The target was a PAS domain-containing protein from Lactobacillus.

Target sequence: MAEALYQFTDQERALYEKTPLPLLVMQVIDGEYHALLASDEYCKMVGSDRESMLEYLNHHSFGRVYPADVVRLATFSASAVKYPQCHLTYRLSIKGEYHTLFAHSKRIKTEDGTILFLVTYFDLGNDQSQQDQGTK

Starting nanobody, numbered sequentially rather than by an antibody scheme: QVQLQESGGGLVQPGGSLRLSCTASESIDSFDLMGWYRQISGKERELVARILTGGDATDYSDSVKGRFTITRDNTKNTVYLQMNSLKRGDTAVYYCNALRSRRVPPIFIWGQGTQVTVSS

A model of the two together, with the target as the first chain:
Amino acid sequence: MAEALYQFTDQERALYEKTPLPLLVMQVIDGEYHALLASDEYCKMVGSDRESMLEYLNHHSFGRVYPADVVRLATFSASAVKYPQCHLTYRLSIKGEYHTLFAHSKRIKTEDGTILFLVTYFDLGNDQSQQDQGTK
Amino acid sequence: QVQLQESGGGLVQPGGSLRLSCTASESIDSFDLMGWYRQISGKERELVARILTGGDATDYSDSVKGRFTITRDNTKNTVYLQMNSLKRGDTAVYYCNALRSRRVPPIFIWGQGTQVTVSS
């Protein structure tokens, strides 16, 4: 039986959406991740409205990711489940240019026992000097 | 279980061309990334080229950039590798790879490989 998507209270939803940081709230159900909520600052960072971006993340999640970074980002989800927190950098297309994002994931447990993942993002810009590992 | 079937390998002279095909047993829309790796005898498997299945973005190893081109045809569930200006150093077994990244952990699927031999 599949677990149900976590249901935010109106107060929780408002607090997460208005968080002054780019934030996604994620849940893993039956071995697949789901994006449940995006903060206003996340939507601003990626240049998309909340509804469209959540739809995209839940169906086409890596289409804007730099191809060389896709494997690293995909394996990050396993680390996020395994460890209390973890981080990585990866490149995401924002307004037609790749930006290096720093992502930090923290695993939390809600009062009803649901495990959620709070992923915060920082846009480090498109400076190539920050990407000297032989890939862009 | 999803399967990847490679074809198009063979023997070719230096400077020649080959086109590899990789057909998935299900829609490639269910993957995020497909690509080609190769294993030169006695060495570890290395990236050749990869392509996002939901976009046009590609990634090539430096050793093949400008000579090889990866493309996809989602209606045929197929990814292609056009290999031009082949060199003896391109002799290898070429493997198709697909990534299902929404899974936790992600699922990597490999084909059985197809031999490319560049010999005069």

All structures and effects described here came from computation, and none from experiment.

## Candidate 1: L33I and D59G

The binder's L33, in CDR1, rested against target V70, and its D59, in CDR2, against target A68. The L33I/D59G variant was predicted to bind about as well as the starting sequence, which remained the parent. I33 reached target F62 as well as V70, while G59 only grazed P67. The binder shifted, gaining contacts through L47 and R50 but losing others through L52, A57 and L99, so the changes may have cancelled.

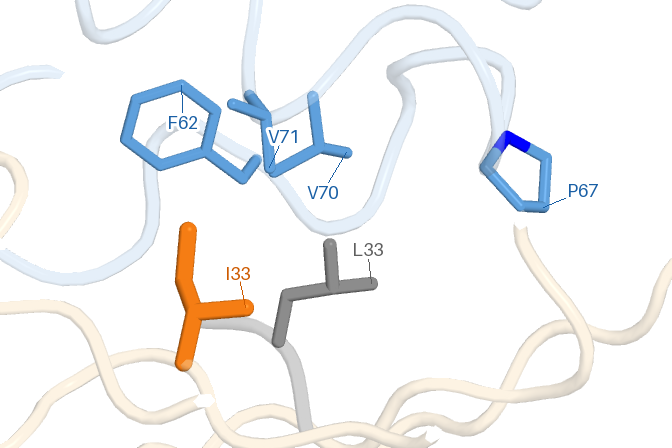
L33I near target F62, P67, V70 and V71, with the old side chain gray, the new one orange and target residues blue. Only one of the repeated predictions is pictured each time, with dashes for its possible hydrogen bonds; only those that persist from model to model count as bonds in the text.

## Candidate 2: L52V

In CDR2, the binder's L52 lay against target G63 and P67. Compared with the parent sequence, L52V produced equivalent predicted binding and was not kept. Valine maintained both contacts, suggesting that a shorter hydrophobic side chain sufficed, although the binder's CDR3 lost touch with target T75 and S77.

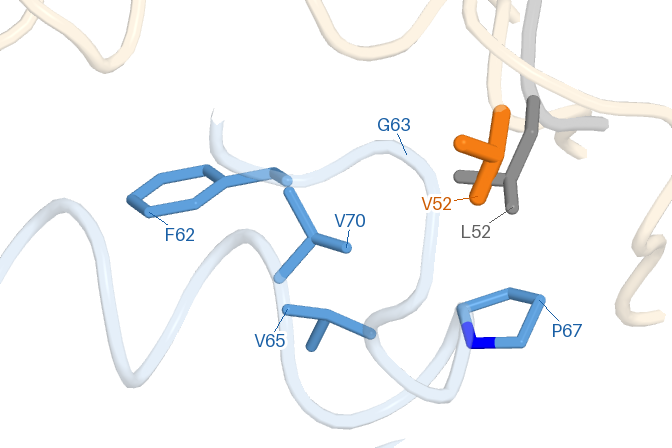
L52V beside target F62, G63, P67 and V70.

## Candidate 3: L52N and L99D

These substitutions replaced the binder's L52, next to target G63 and P67, and its CDR3 residue L99, which touched target V71. Taking on both brought a predicted loss of binding, and they were discarded. The complex could not be modelled reliably. Polar groups are costly to bury against proline and valine, so either substitution could have been responsible.

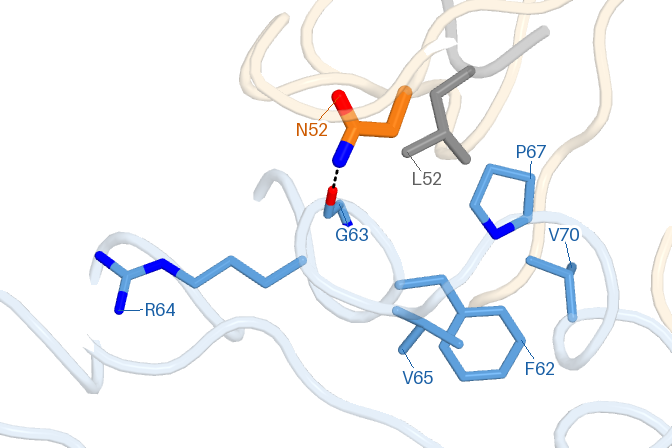
L52N near target G63, V65, P67 and V70.

## Candidate 4: L52W and R103I

Here the binder's L52, over target G63 and P67, changed together with R103 in CDR3. That arginine formed a salt bridge with target E32, hydrogen-bonded to the D30 backbone and touched G31. The variant's predicted grip loosened, and the parent sequence stayed. No dependable binding arrangement emerged. Tryptophan may have been too bulky, or isoleucine may have cost useful polar interactions.

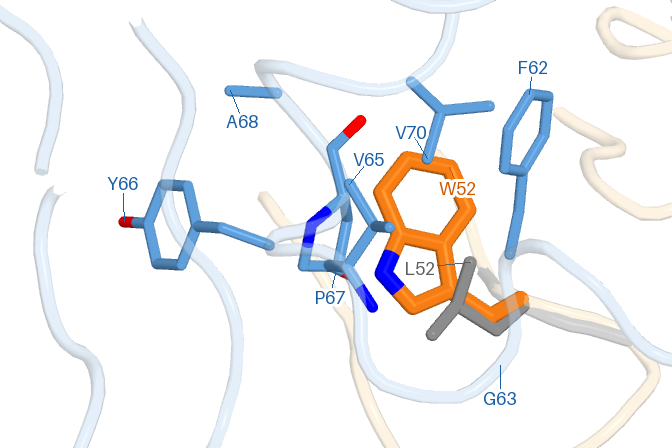
L52W, laid onto the earlier design's pose, near target F62, G63, P67 and V70.

## Candidate 5: G55S

The binder's G55, in CDR2, had no consistent contact with the target. The G55S variant was expected to bind about equally and was not adopted. Serine touched target G63 and hydrogen-bonded to its backbone, while binder L52 gained contact with V70. The new bond may have done little more than replace one to water.

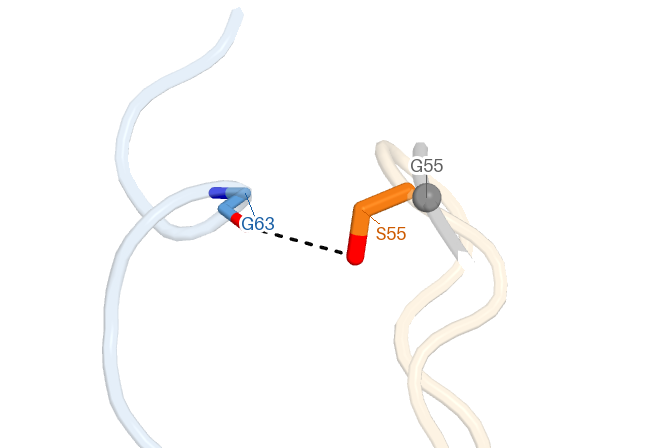
G55S beside target G63.

## Candidate 6: T58P and P106D

The binder's T58, in CDR2, only brushed target P67, whereas P106, in CDR3, sat against A74 and T75 on a target helix. Together, T58P and P106D produced far looser predicted binding and were dropped. The variant could not be placed with confidence. Proline might have distorted CDR2, and aspartate would have brought a charge to a largely nonpolar surface.

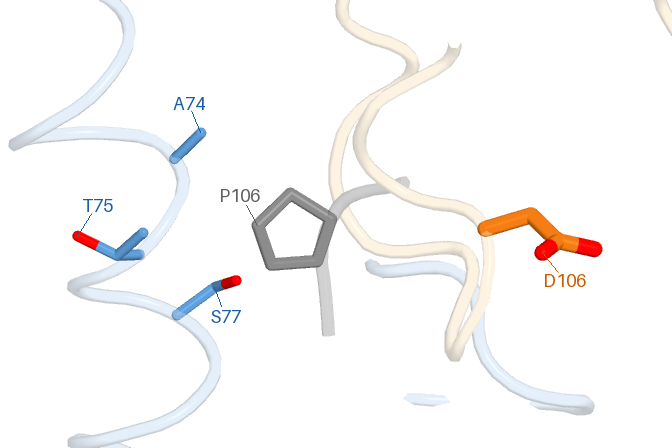
P106D, laid onto the earlier design's pose, near target A74, T75 and S77.

## Candidate 7: S101G and P106W

Both substitutions fell in the binder's CDR3, where S101 touched target F62 and P106 touched A74 and T75. The result was a predicted improvement in binding, and this candidate became the parent sequence.

W106 lay against target V71 and A74 and hydrogen-bonded to T75, while G101 only skimmed F62 and A74. Binder R102 gained contact with target S61 but lost a hydrogen bond to Y33, and the contacts of binder D59 with A68 and L99 with V71 faded. Tryptophan may have covered the helix better, or glycine may have let the loop settle differently.

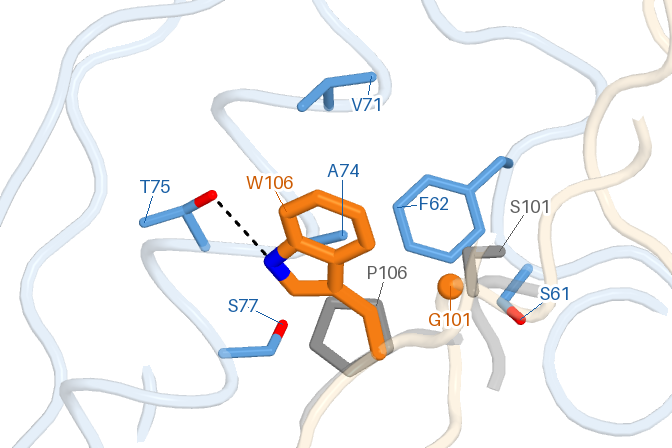
P106W and S101G near target F62, V71, A74 and T75.

## Candidate 8: G55S

In the new parent sequence, binder G55 lay just within reach of target G63. The modelled grip of the G55S variant neither tightened nor loosened, so glycine stayed. Serine again hydrogen-bonded to the G63 backbone, while binder L52 traded contact with G63 for V70, apparently without net benefit.

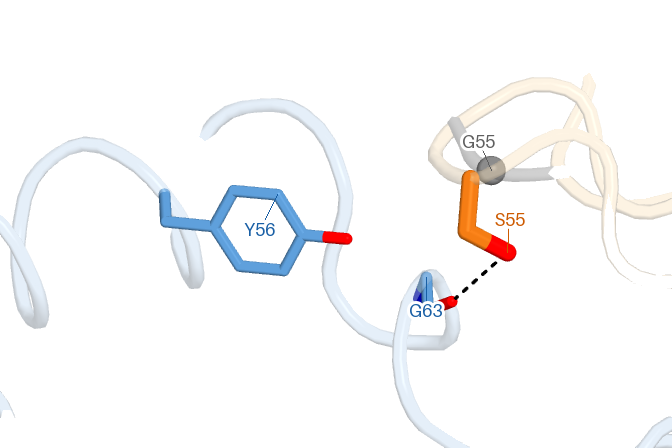
G55S near target Y56 and G63.

## Candidate 9: G101T and R102G

The binder's G101 made only glancing contact with target F62 and A74. Its neighbour R102 paired backbone to backbone with target Y33, hydrogen-bonded to the N58 backbone and touched S61. The G101T/R102G variant was predicted to bind far worse and was rejected. Its position on the target was uncertain. Losing arginine plausibly removed an anchor, though threonine could also have crowded the loop.

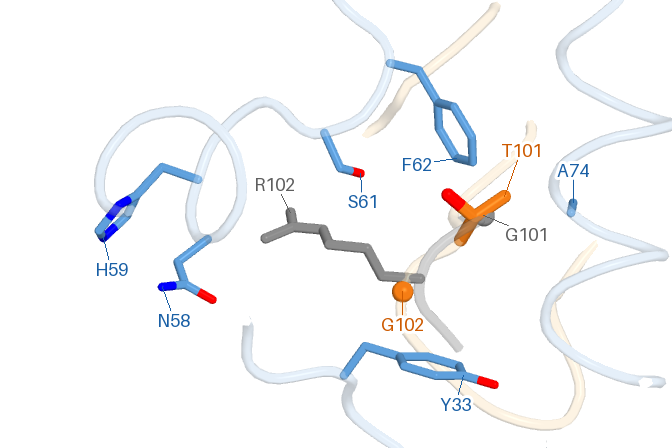
R102G and G101T near target Y33, N58, S61 and F62.

## Candidate 10: R103N and W106K

Binder R103 hydrogen-bonded to the target's D30 backbone and lay against E32, while binder W106 covered V71 and A74 and bonded to T75. Relative to the parent sequence, R103N with W106K produced much looser predicted binding, and neither was retained.

N103 scarcely reached target G31 and E32. K106 kept the A74 contact and a hydrogen bond to T75 but left V71, which binder L99 now touched. Weaker contact with the acidic loop, or a charge beside the helix, could explain the decline.

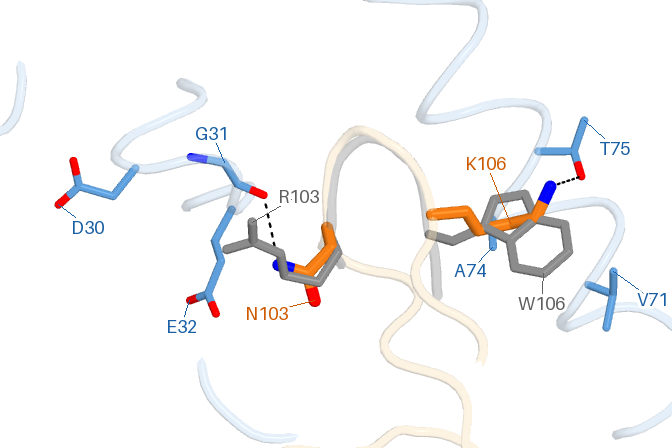
W106K and R103N near target D30, E32, V71, A74 and T75.

## Candidate 11: D29G and A57I

The binder's D29, in CDR1, had no lasting target contact, and A57, in CDR2, touched target P67. Adopting D29G and A57I led to a large predicted loss of binding, so the parent sequence stood. G29 remained away from the target and I57 still touched P67, so the contacts did not explain the result.

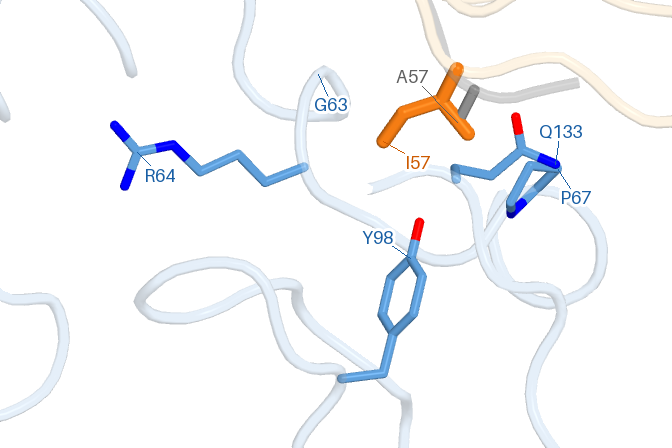
A57I near target G63, R64 and P67.

## Candidate 12: L99I

Binder L99 now only brushed target V70 and V71. The predicted grip of the L99I variant loosened sharply, and leucine was kept. Isoleucine made the same faint contacts, but binder R102 lost target S61 and W106 lost its hydrogen bond to T75. Branching close to the backbone may have disturbed CDR3, showing how a residue with little direct contact could still matter.

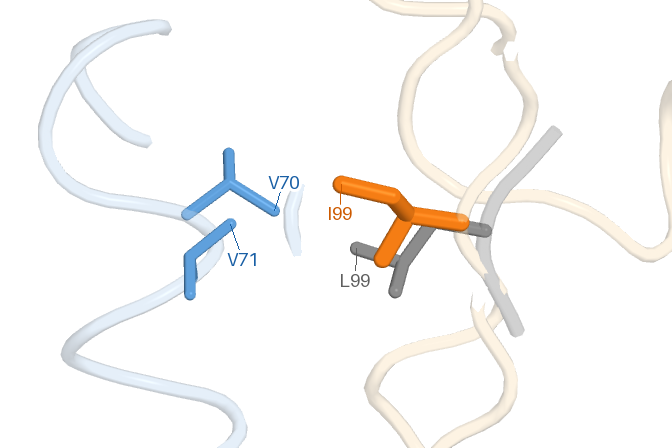
L99I beside target V70 and V71.

## Candidate 13: T58V

The binder's T58 lay at the fringe of target P67. The T58V variant was expected to bind about equally, leaving the parent sequence unchanged. The similarly shaped valine was just as peripheral, suggesting that threonine's hydroxyl contributed little.

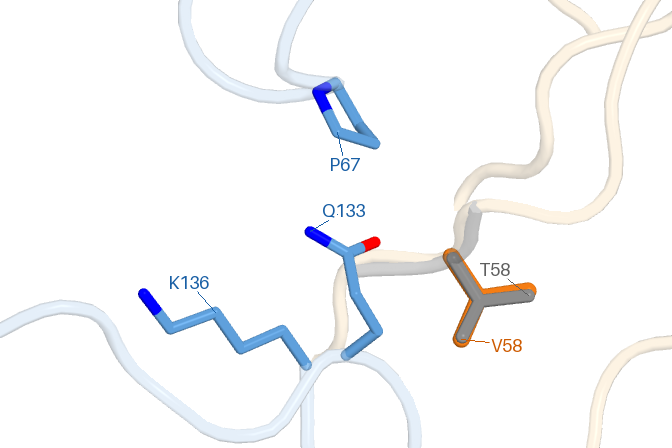
T58V near target P67.

## Candidate 14: L52V

Binder L52 still rested against target G63 and P67, now in a parent sequence carrying G101 and W106. L52V produced tighter predicted binding and was carried forward. Valine touched the same residues, so the contacts offered no explanation. Since this substitution had been neutral in candidate 2, its benefit seemed to depend on the altered CDR3.

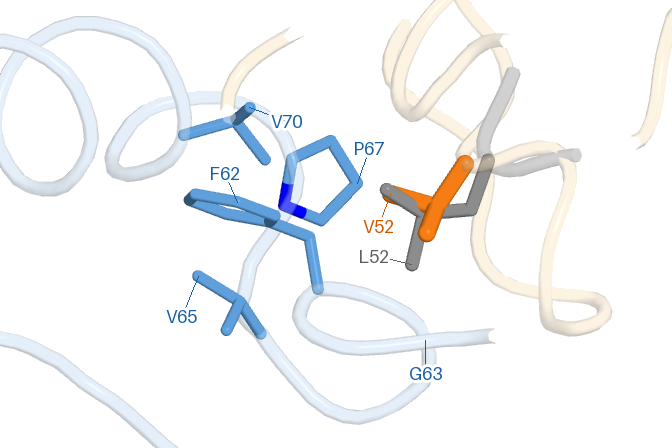
L52V beside target F62, G63, P67 and V70.

## Candidate 15: R50V and V104L

The binder's R50, in CDR2, lay against target P67 and A68. Its V104, in CDR3, touched target Y33 and V81 and shared a backbone hydrogen bond with G31. With R50V and V104L, the result was a large predicted loss of binding, and both were discarded. No trustworthy complex was obtained. Valine may have been too short to replace arginine, or leucine's shape may have fitted poorly.

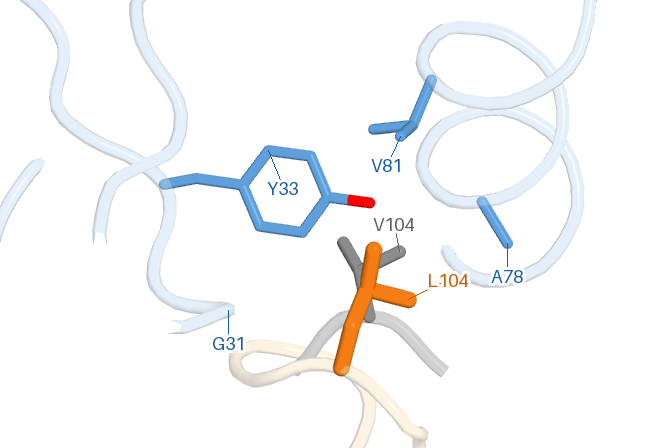
V104L near target G31, Y33, A78 and V81.

## Candidate 16: V104Y and W106F

This candidate changed binder V104, which met target G31, Y33 and V81, and binder W106, which met V71, A74 and T75. Its modelled grip neither tightened nor loosened, and the parent sequence was retained.

Y104 preserved valine's contacts and added target A78. F106 touched A74, T75 and A78 but could not supply tryptophan's hydrogen bond. Binder L99 regained V71, while R102 lost its backbone pairing with Y33. There was apparently room for aromatic rings here, which made size alone an unlikely problem for L104.

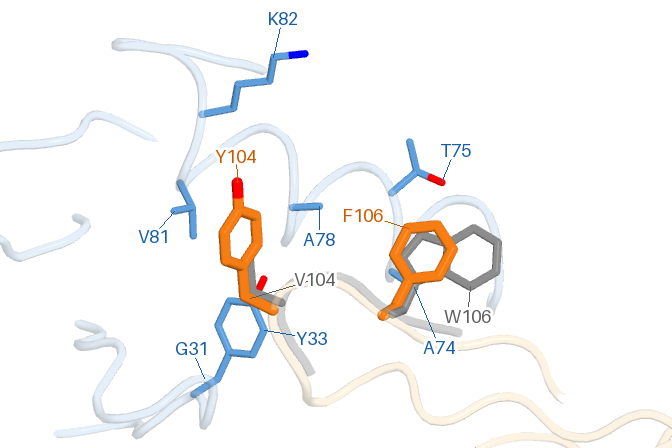
V104Y and W106F near target Y33, A74, T75, A78 and V81.

## Candidate 17: G54E

The backbone of binder G54, in CDR2, hydrogen-bonded to target Y56. The G54E variant was predicted to bind far worse and was set aside. Glutamate touched target Y56 and H60, and binder V104 gained V28, but the hydrogen bond disappeared and binder V52 lost G63. The loop probably relied on glycine's small size or backbone freedom.

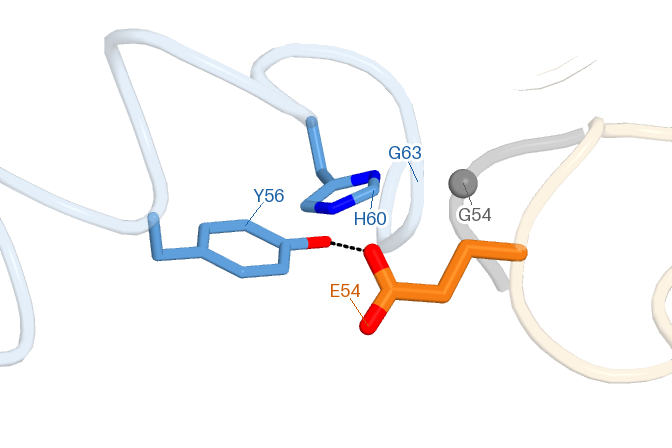
G54E near target Y56, H60 and G63.

## Candidate 18: G55S and W106P

Binder G55 only grazed target G63, while binder W106 touched V71 and A74 and bonded to T75. Compared with the parent sequence, G55S and W106P produced tighter predicted binding, and both were kept.

S55 hydrogen-bonded to the G63 backbone, and P106 touched only A74. Binder R102 gained a salt bridge with target E32 and a hydrogen bond to the Y33 backbone, while V104 reached V28. Proline may have shaped CDR3 favorably, but neither substitution was tested alone on this parent sequence.

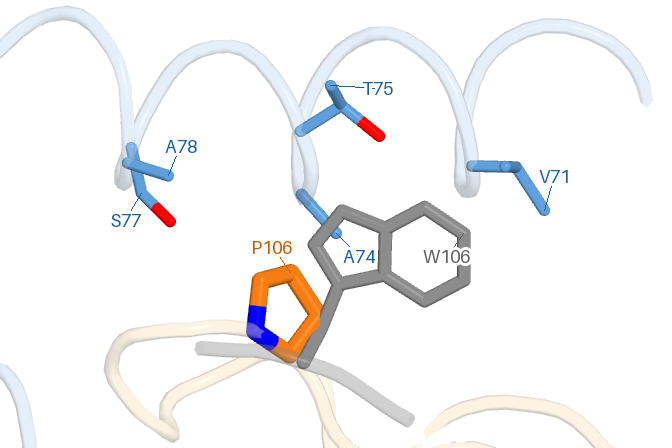
W106P near target V71, A74 and T75.

## The final design and what the predictions favor

Candidate 18 was the best design overall, with a confidently modelled interface and far better predicted binding than the start. It carried L52V, G55S and S101G, with position 106 back at proline.

Final sequence: QVQLQESGGGLVQPGGSLRLSCTASESIDSFDLMGWYRQISGKERELVARIVTGSDATDYSDSVKGRFTITRDNTKNTVYLQMNSLKRGDTAVYYCNALRGRRVPPIFIWGQGTQVTVSS

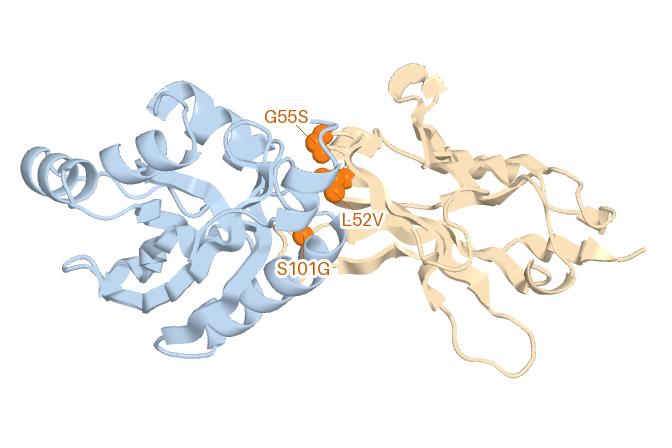
The final complex, with the target pale blue, the binder pale orange and side chains that differ from the start as orange spheres.

The predictions favored a CDR3 fastened to the target's D30–Y33 stretch. Binder R102 and R103 supplied long, positive side chains beside these acidic residues, along with hydrogen bonds to the target backbone. Every candidate replacing either arginine fared worse, though each carried another substitution too. Position 104 suited a hydrophobic residue against target V28, Y33 and V81, with its backbone bonded to G31.

Along the target's P67–A74 helix, the models favored mostly nonpolar contacts from binder L33, V52, A57, P106 and F108, with R50 and D59 at the P67–A68 end and D32 against nearby F62. Position 106 accommodated proline or an aromatic ring. The best design also had glycine at 101 and a small hydrogen-bonding serine at 55, although serine alone had been neutral.

The clearest things to avoid were glutamate in place of binder G54 and isoleucine in place of L99. Paired substitutions also cast doubt on new charges at 99 or 106, asparagine or tryptophan at 52, and shortening R50. Overall, the predictions favored compact hydrophobic side chains against the helix and arginines at the acidic edge, on loops that kept their shape.